# An antibody Fv against a thioredoxin family protein

The binder covers a patch of loops and helices on a thioredoxin family protein from an Acholeplasmataceae bacterium. An exposed tryptophan and several smaller nonpolar side chains share this surface with acidic and basic residues.

Target sequence: MVNMITYLNSLNYNKEVTLNKKRVILLFTASWCLACDEILPKYEQWAKRYSNKLEFKIVDMHKNKRIVKKYDVASSLTFLIIENKTVINRFAGMQTDETFDYFINRK

Starting design: VH: QVQLVQSGAEVKKPGSSVKVSCKVSGGSLRRYAMNWVRQAPGQGLEWMGRIIPIRGKTNYAQKFQGRVTITADESTSTAYMELSSLRSEDTAVYYCARRHYDSPYDIWGQGTMVTVSS VL: DIQMTQSPSSLSASVGDRVTITCQASQDIFIALNWYQHKPGKAPNLLISDARILQTGVPSRFSGSGSGTHFTFTISSLQPEDIATYYCQHIFDKDSVTFGQGTKLEIK

Here is the predicted structure of the unmutated complex.
């Protein structure tokens, strides 16, 4: 199966987010985030399930300080939903299938 | 409400071992990291290591590598720290601290005084 | 290993004063830094995580800032119950965690 998740960096950010006409979701991770190992398999499953609704991206916070600053992200396990350069939803913490579905369908 | 209850104070001779327990009361150990931190008299806090039971992972501070063993028994919700080859400089208060997997929230045990003397 | 150096080692201040404690990391740890309070006779208490996130139940007079290698912890108006030793702690390295040497805070 082709990888449904793009890891953002300074080289691809503009193409993958700023110029992207589709709705994107960013997950902010960090090497010091103990729960990130648990969320990543779930995020991969959600990327497959919701591929028609959202493009799934990951931001490593230490490697992408400018993106972290741009969105004022305070911690790992932060999710941002972006459409047309605008953050349309923001949520954080561990998610279940049910809470994740709720947040991505929220207006 | 969740509490961490540690085993009682111990007096040990040099060269022996100590095993301190830390029981999670009113909660679970599974989705948490259990850390061990000590403080010798007149000294600062010193991280010794941790266990993440759901991941089957332990990490030890380099200073204690080879002398410390941290384990967990999920059936009793109890973590253990064993320090071997004790010296007088191991005299300290030993704390367990539970950190939630997806938040920085800490809960600390009351501390266990371990005195190493001849 | 990542070393954490706190400044000052001790300080004395009056009730109502603004108190500032700094912490320097030996390498870039971005925001992977916590601040702890350790009161006499009690277990240590986490006040600030990820450099600036105030923990639930912690009074708003406490704050943290910084990133990279230089971090600041501030008490905006010192209260009598704030007598404690304060520690920074890095969490950047998965294999080890290091506390600063501590700052003992006393009331004049």
């Amino acid at each position: 199966m082709v990888n449904m998740i793009t890891y953002l960096n300074s080289l691809n950010y503009n193409k993958e987010v700023t110029l992207n006409k589709k709705r994107v979701i960013l997950l902010f991770t960090a090497s010091w985030c103990l729960a990130c190992d648990e969320i990543l398999p779930k995020y991969e499953q959600w990327a497959k399930r919701y591929s028609n609704k959202l493009e799934f991206k990951i931001v490593d916070m230490h490697k992408n300080k400018r993106i972290v600053k741009k969105y004022d992200v305070a911690s790992s396990l932060t999710f941002l939903i972006i459409e047309n350069k605008t953050v349309i939803n923001r949520f954080a913490g561990m998610q279940t299938d049910e809470t994740f579905d709720y947040f991505i369908n929220r207006k | 409400q969740v509490q961490l209850v540690q085993s009682g104070a111990e007096v040990k001779k040099p060269g022996s071992s100590v095993k301190v327990s830390c029981k999670v009361s009113g909660g679970s150990l599974r989705r948490y990291a259990m850390n061990w931190v000590r403080q010798a008299p007149g000294q600062g806090l010193e991280w010794m290591g941790r266990i993440i039971p759901i991941r089957g992972k332990t990490n030890y501070a380099q200073k204690f590598q080879g002398r410390v063993t941290i384990t967990a028994d999920e059936s009793t919700s109890t973590a253990y720290m064993e320090l071997s080859s004790l010296r007088s400089e191991d005299t300290a208060v030993y704390y367990c601290a539970r950190r939630h997997y997806d938040s920085p929230y800490d809960i600390w045990g009351q501390g266990t005084m371990v005195t190493v003397s001849s | 290993d990542i070393q954490m150096t706190q400044s000052p080692s001790s300080l004395s201040a009056s009730v109502g004063d603004r108190v500032t404690i700094t912490c320097q990391a030996s390498q870039d740890i971005f925001i992977a830094l916590n601040w702890y309070q350790h009161k006499p006779g009690k277990a240590p208490n986490l006040l600030i995580s990820d450099a600036r996130i105030l923990q639930t139940g912690v009074p708003s007079r406490f704050s943290g800032s910084g990133s990279g290698t230089h971090f600041t912890f501030t008490i905006s108006s010192l209260q009598p119950e704030d007598i404690a030793t304060y520690y920074c702690q890095h969490i950047f390295d998965k294999d080890s965690v290091t506390f600063g040497q501590g700052t003992k805070l006393e009331i004049k």

Numbering runs sequentially along each chain. Binder residues are marked VH or VL, and unmarked residues belong to the target. All structures and binding outcomes here come from computation, not experiment.

At the start, VL surrounds W32 and extends toward K65 and D72, while VH covers L34, A35, D37, E38 and M94. Each variant is made from the best design so far and compared with it.

## VH I to L at position 52; VL F to Y at 30 and A to S at 32

These replacements are predicted to be severely damaging, and the starting design stands. VL F30 originally lies against W32, M61, H62, K65 and V68, VL A32 meets W32, and VH I52 grazes L34. The variant has no reliable placement. Two new hydroxyls may suit this largely nonpolar contact poorly, though no single replacement can be blamed.

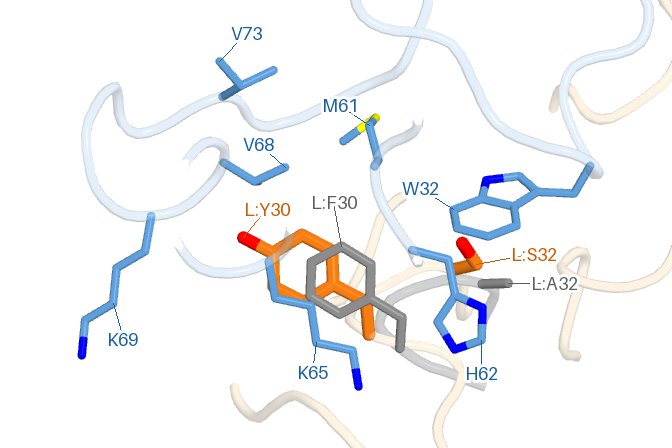
VL F to Y at 30 and A to S at 32, overlaid on the earlier pose near W32, M61 and H62, with old side chains gray, new ones orange and target residues blue. The close-ups each come from a single predicted structure, whose polar contacts are dashed; the text counts only contacts that most of the models share.

## VH D to S at position 102 and P to Q at 104; VL Q to L at 55

This set is expected to hurt greatly and is dropped. Only VH D102 has a steady contact beforehand, touching M94 and hydrogen bonding to its backbone. The variant's pose is unresolved. Serine may be too short here, or losing proline may loosen the loop.

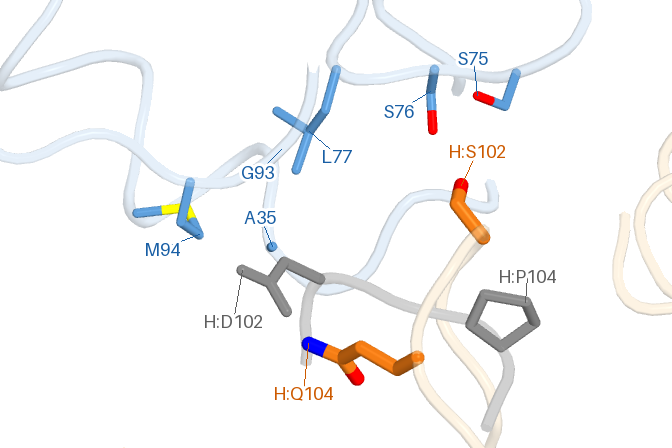
VH D to S at 102 and P to Q at 104, overlaid on the earlier pose near A35, L77 and M94.

## VH R to K at position 55 and Y to F at 101; VL R to N at 52

The combination is computed to be strongly unfavorable and is discarded. In the starting design, VH R55 rests against D37, VH Y101 covers L34, A35 and E38, and VL R52 forms a salt bridge with D72. Asparagine cannot supply that charge, a plausible cost, but the new contacts cannot be modelled dependably.

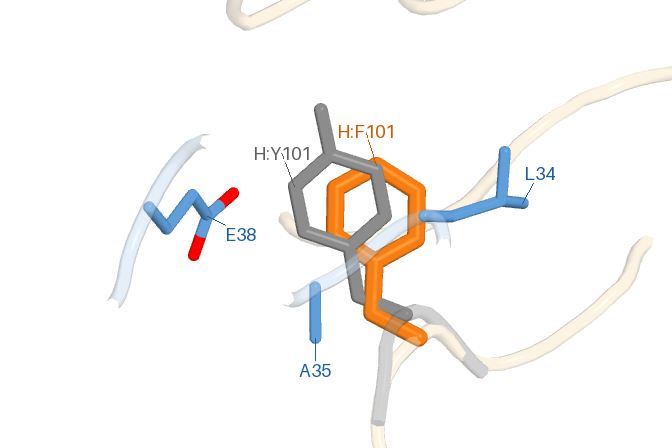
VH Y to F at 101, with L34, A35 and E38.

## VH Y to L at position 101 and D to W at 102

This pair is predicted to be advantageous and becomes the best design so far. VH L101 keeps the tyrosine's contact with L34 and forms a backbone-to-backbone hydrogen bond with A35. VH W102 gives up the aspartate's bond to the M94 backbone, but spans A35, E38 and M94 and hydrogen bonds to E38.

Tryptophan plausibly covers more nonpolar surface while removing a negative charge near E38, and the smaller leucine may make room for it. The credit belongs to the pair.

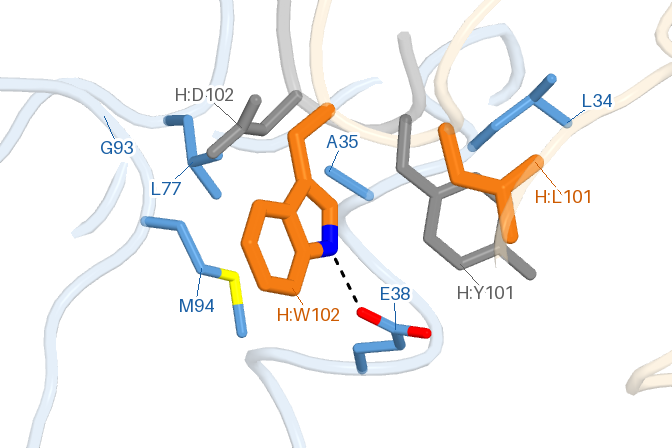
VH Y to L at 101 and D to W at 102, with L34, A35, E38 and M94.

## VL D to P at position 28, I to T at 53 and I to F at 91

Predicted binding suffers heavily, so none is kept. Beforehand, VL D28 hydrogen bonds to H62 and pairs with K65, VL I53 touches A74, and VL I91 lies against W32. No trustworthy pose emerges. Proline cannot make the aspartate's side-chain interactions, threonine offers less nonpolar surface, and phenylalanine may crowd W32.

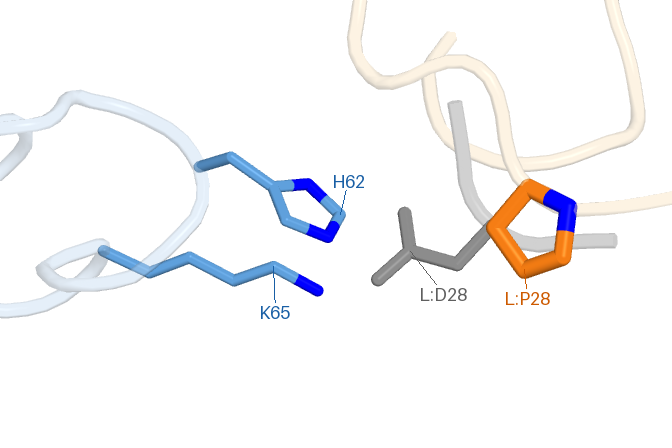
VL D to P at 28, with H62 and K65.

## VH A to V at position 33; VL I to P at 91

The two are expected to hurt badly and are not retained. VH A33 has no consistent target contact, whereas VL I91 supports W32. The variant cannot be placed with confidence. Proline may both reduce that support and distort CDR-L3.

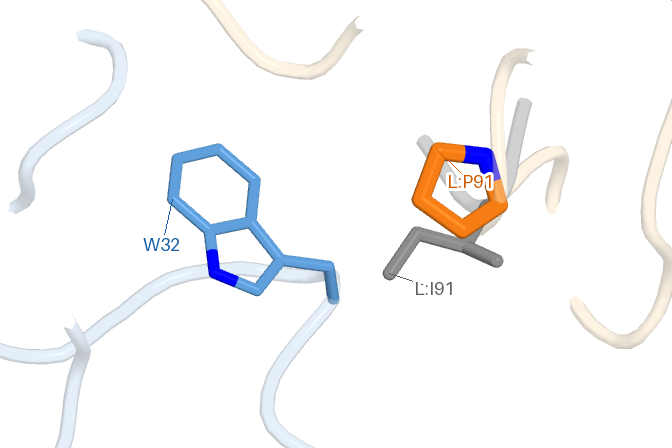
VL I to P at 91, with W32.

## VL I to M at position 29 and R to K at 52

This variant is computed to be unfavorable and is set aside. VL M29 only brushes W32, as the isoleucine does. VL R52 bridges to D72 and touches A74, but VL K52 scarcely reaches D72. VL K94 also loses contact with S31. Positive charge alone seems insufficient, perhaps because arginine's reach and broad charged group matter, although the methionine could contribute.

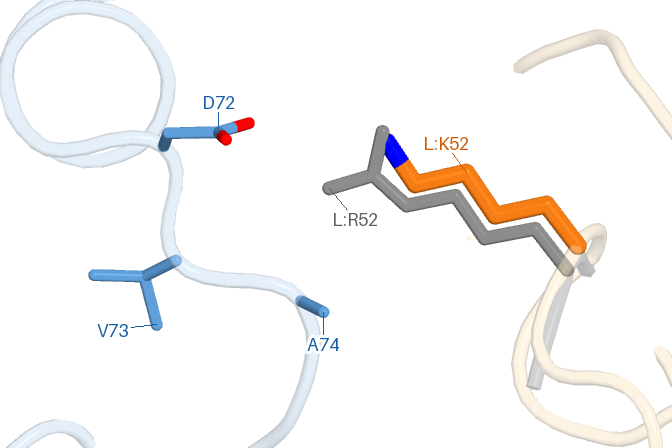
VL R to K at 52, with D72, V73 and A74.

## VH R to Y at position 99; VL F to M at 30

A large loss is predicted, and the best design so far is unchanged. VH R99 only skims L34, while VL F30 fills the space between W32 and the helical residues M61, H62, K65 and V68. The new arrangement is uncertain. Flexible methionine may substitute poorly for a flat ring, or the tyrosine may disturb CDR-H3.

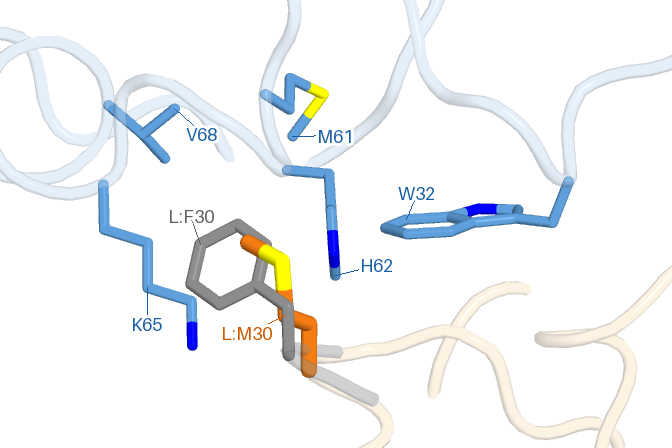
VL F to M at 30, with W32, M61, H62, K65 and V68.

## VH G to D at position 56; VL I to V at 53 and I to P at 91

Together these are predicted to be highly damaging and are left behind. VH G56 makes no steady contact, and the VL isoleucines meet A74 and W32, respectively. Again no dependable pose forms. Valine shortens the reach toward A74, but the recurring proline is also a suspect.

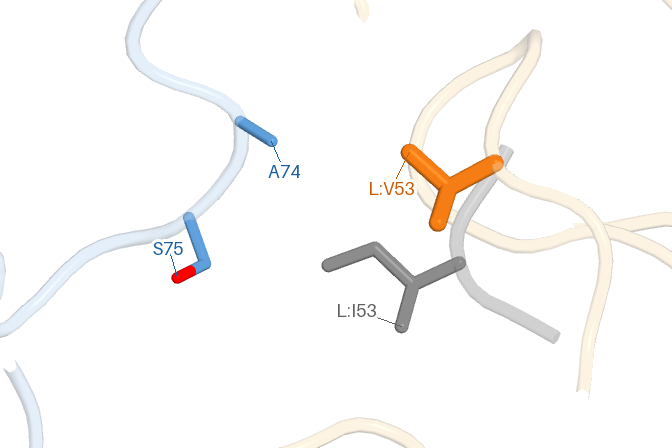
VL I to V at 53, with A74 and S75.

## VH P to I at position 53 and D to E at 106; VL D to N at 93

These replacements are expected to help, and all three are carried forward. None of the positions steadily contacts the target before or after. Elsewhere, VH W102 gains L77, VH R55 loses its bonds to D37 and the L34 backbone, and VH L101 loses its backbone bond to A35. A shift in the loops may seat the tryptophan better, but the contacts do not clearly explain the gain.

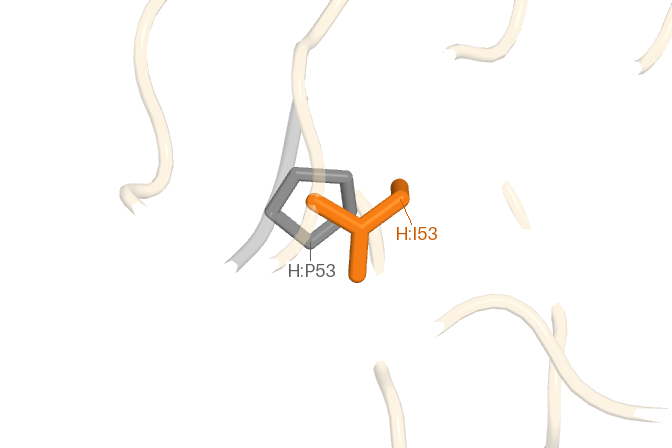
VH P to I at 53, with the old binder overlaid on the new pose and no target residue near enough to draw.

## VH Y to F at position 32; VL S to P at 96

The pair is computed to be very unfavorable and is dropped. Neither position holds a target contact in either design, and VL K94 even gains one with S31. The contacts leave the loss unexplained, though proline could strain CDR-L3.

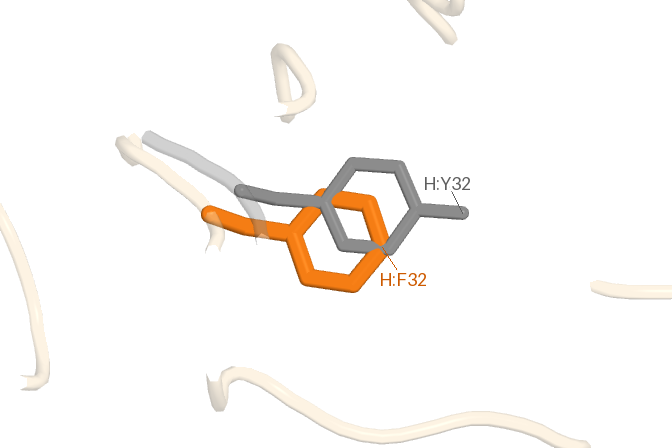
VH Y to F at 32, with no target residue close enough to show.

## VH A to V at position 33 and M to I at 34

This variant is predicted to be tolerated, with no clear gain, and is not adopted. VH V33 sits against L34, which the alanine only grazes, and VH I52 gains contact there too. VH position 34 still makes no steady contact. Meanwhile, VH W102 loses L77 and VL F92 loses its backbone hydrogen bond to S31, so the changes may cancel.

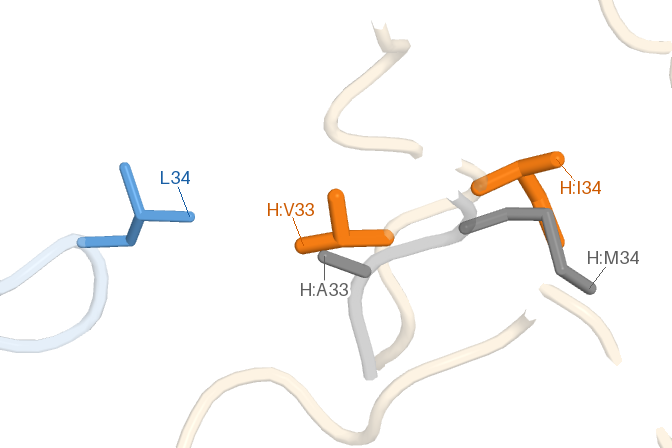
VH A to V at 33 and M to I at 34, with L34.

## VL F to R at position 30 and R to N at 52

These two are expected to hurt severely, and neither is kept. VL R30 retains W32 and H62 but gives up M61, K65 and V68. It forms a salt bridge with D60, yet sits near the like charge of K63. VL N52 loses D72.

VL I31 gains H62, but VL D28 loses H62 and K65, and VL I53 leaves A74. The new salt bridge apparently cannot offset this broad rearrangement.

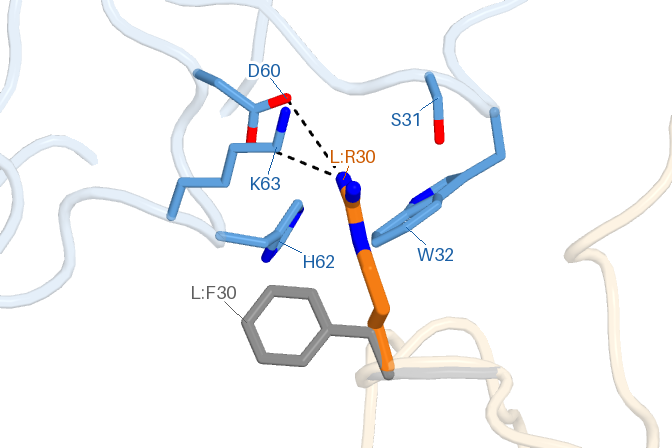
VL F to R at 30, with the old binder overlaid on the new pose near W32, D60, H62 and K63.

## VH H to D at position 100 and Y to E at 105; VL I to P at 91

The set is predicted to be deeply damaging and is discarded. Neither original VH residue steadily touches the target, while VL I91 meets W32. The variant's position is unresolved. Besides the proline, extra negative charge in CDR-H3 could be costly on the side facing D37 and E38.

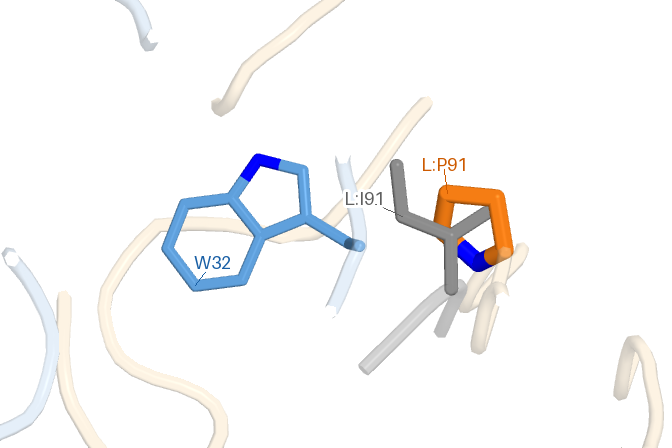
VL I to P at 91, beside W32.

## VH R to N at position 31 and Y to E at 105

The computed effect is roughly neutral, so the best design so far stands. Neither position has a steady contact before or after, since VH R31 no longer makes its initial salt bridge with E38. VL I53 loses A74 without evident cost. This suggests that VH E105 is not the main cause of the preceding variant's loss.

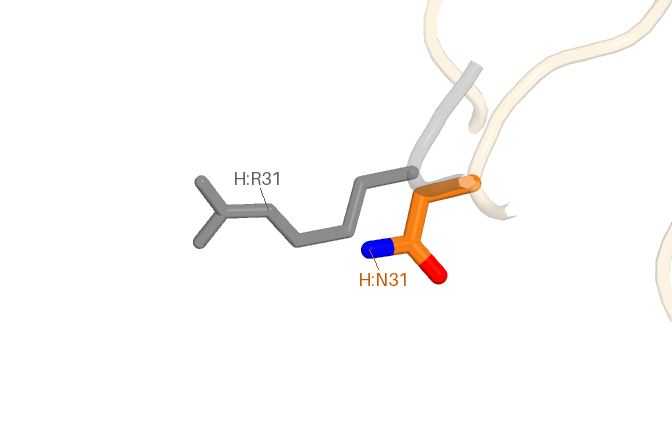
VH R to N at 31, with no target residue within drawing range.

## VH M to I at position 34; VL I to P at 91

This pair is computed to be sharply unfavorable and is not kept. VH M34 has no steady contact, VL I91 lies against W32, and the variant lacks a credible pose. Because VH I34 and VH V33 are tolerated together, the proline is the likely cause, both here and in its earlier pairing with VH V33.

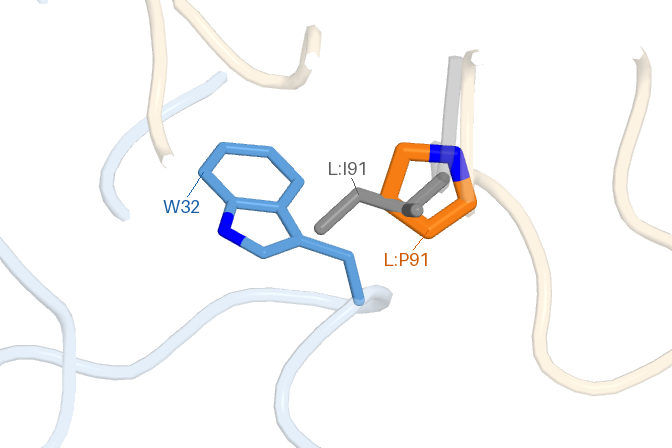
VL I to P at 91, next to W32.

## The overall best design

The best design carries VH I53, L101, W102 and E106, and VL N93. It is predicted to bind far better than the start, with moderate confidence in the modelled interface.

Final design: VH: QVQLVQSGAEVKKPGSSVKVSCKVSGGSLRRYAMNWVRQAPGQGLEWMGRIIIIRGKTNYAQKFQGRVTITADESTSTAYMELSSLRSEDTAVYYCARRHLWSPYEIWGQGTMVTVSS VL: DIQMTQSPSSLSASVGDRVTITCQASQDIFIALNWYQHKPGKAPNLLISDARILQTGVPSRFSGSGSGTHFTFTISSLQPEDIATYYCQHIFNKDSVTFGQGTKLEIK

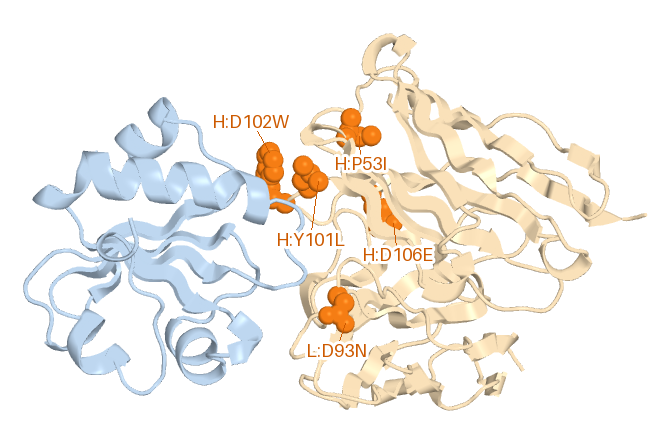
The final complex, with the target pale blue, the binder pale orange and side chains that differ from the start as orange spheres.

## What this target wants

The predictions favor a nonpolar enclosure for W32, built from VL F30, A32, I91 and F92, with the ring of VL F30 also reaching the neighboring helix. On the VH side, they favor leucine at 101 against L34, paired with tryptophan at 102 across A35, L77, G93 and M94.

Complementary charges line the edges: VL D28 with K65, VL R52 with D72, VL K94 with D37, and VH R55 with E38. VH positions 31, 33, 34 and 105 appear more forgiving.

The predictions argue most consistently against proline at VL 91 and against replacing VL F30 or VL R52, even with similar residues. Each of these warnings rests on combined replacements, so the individual costs remain inferred.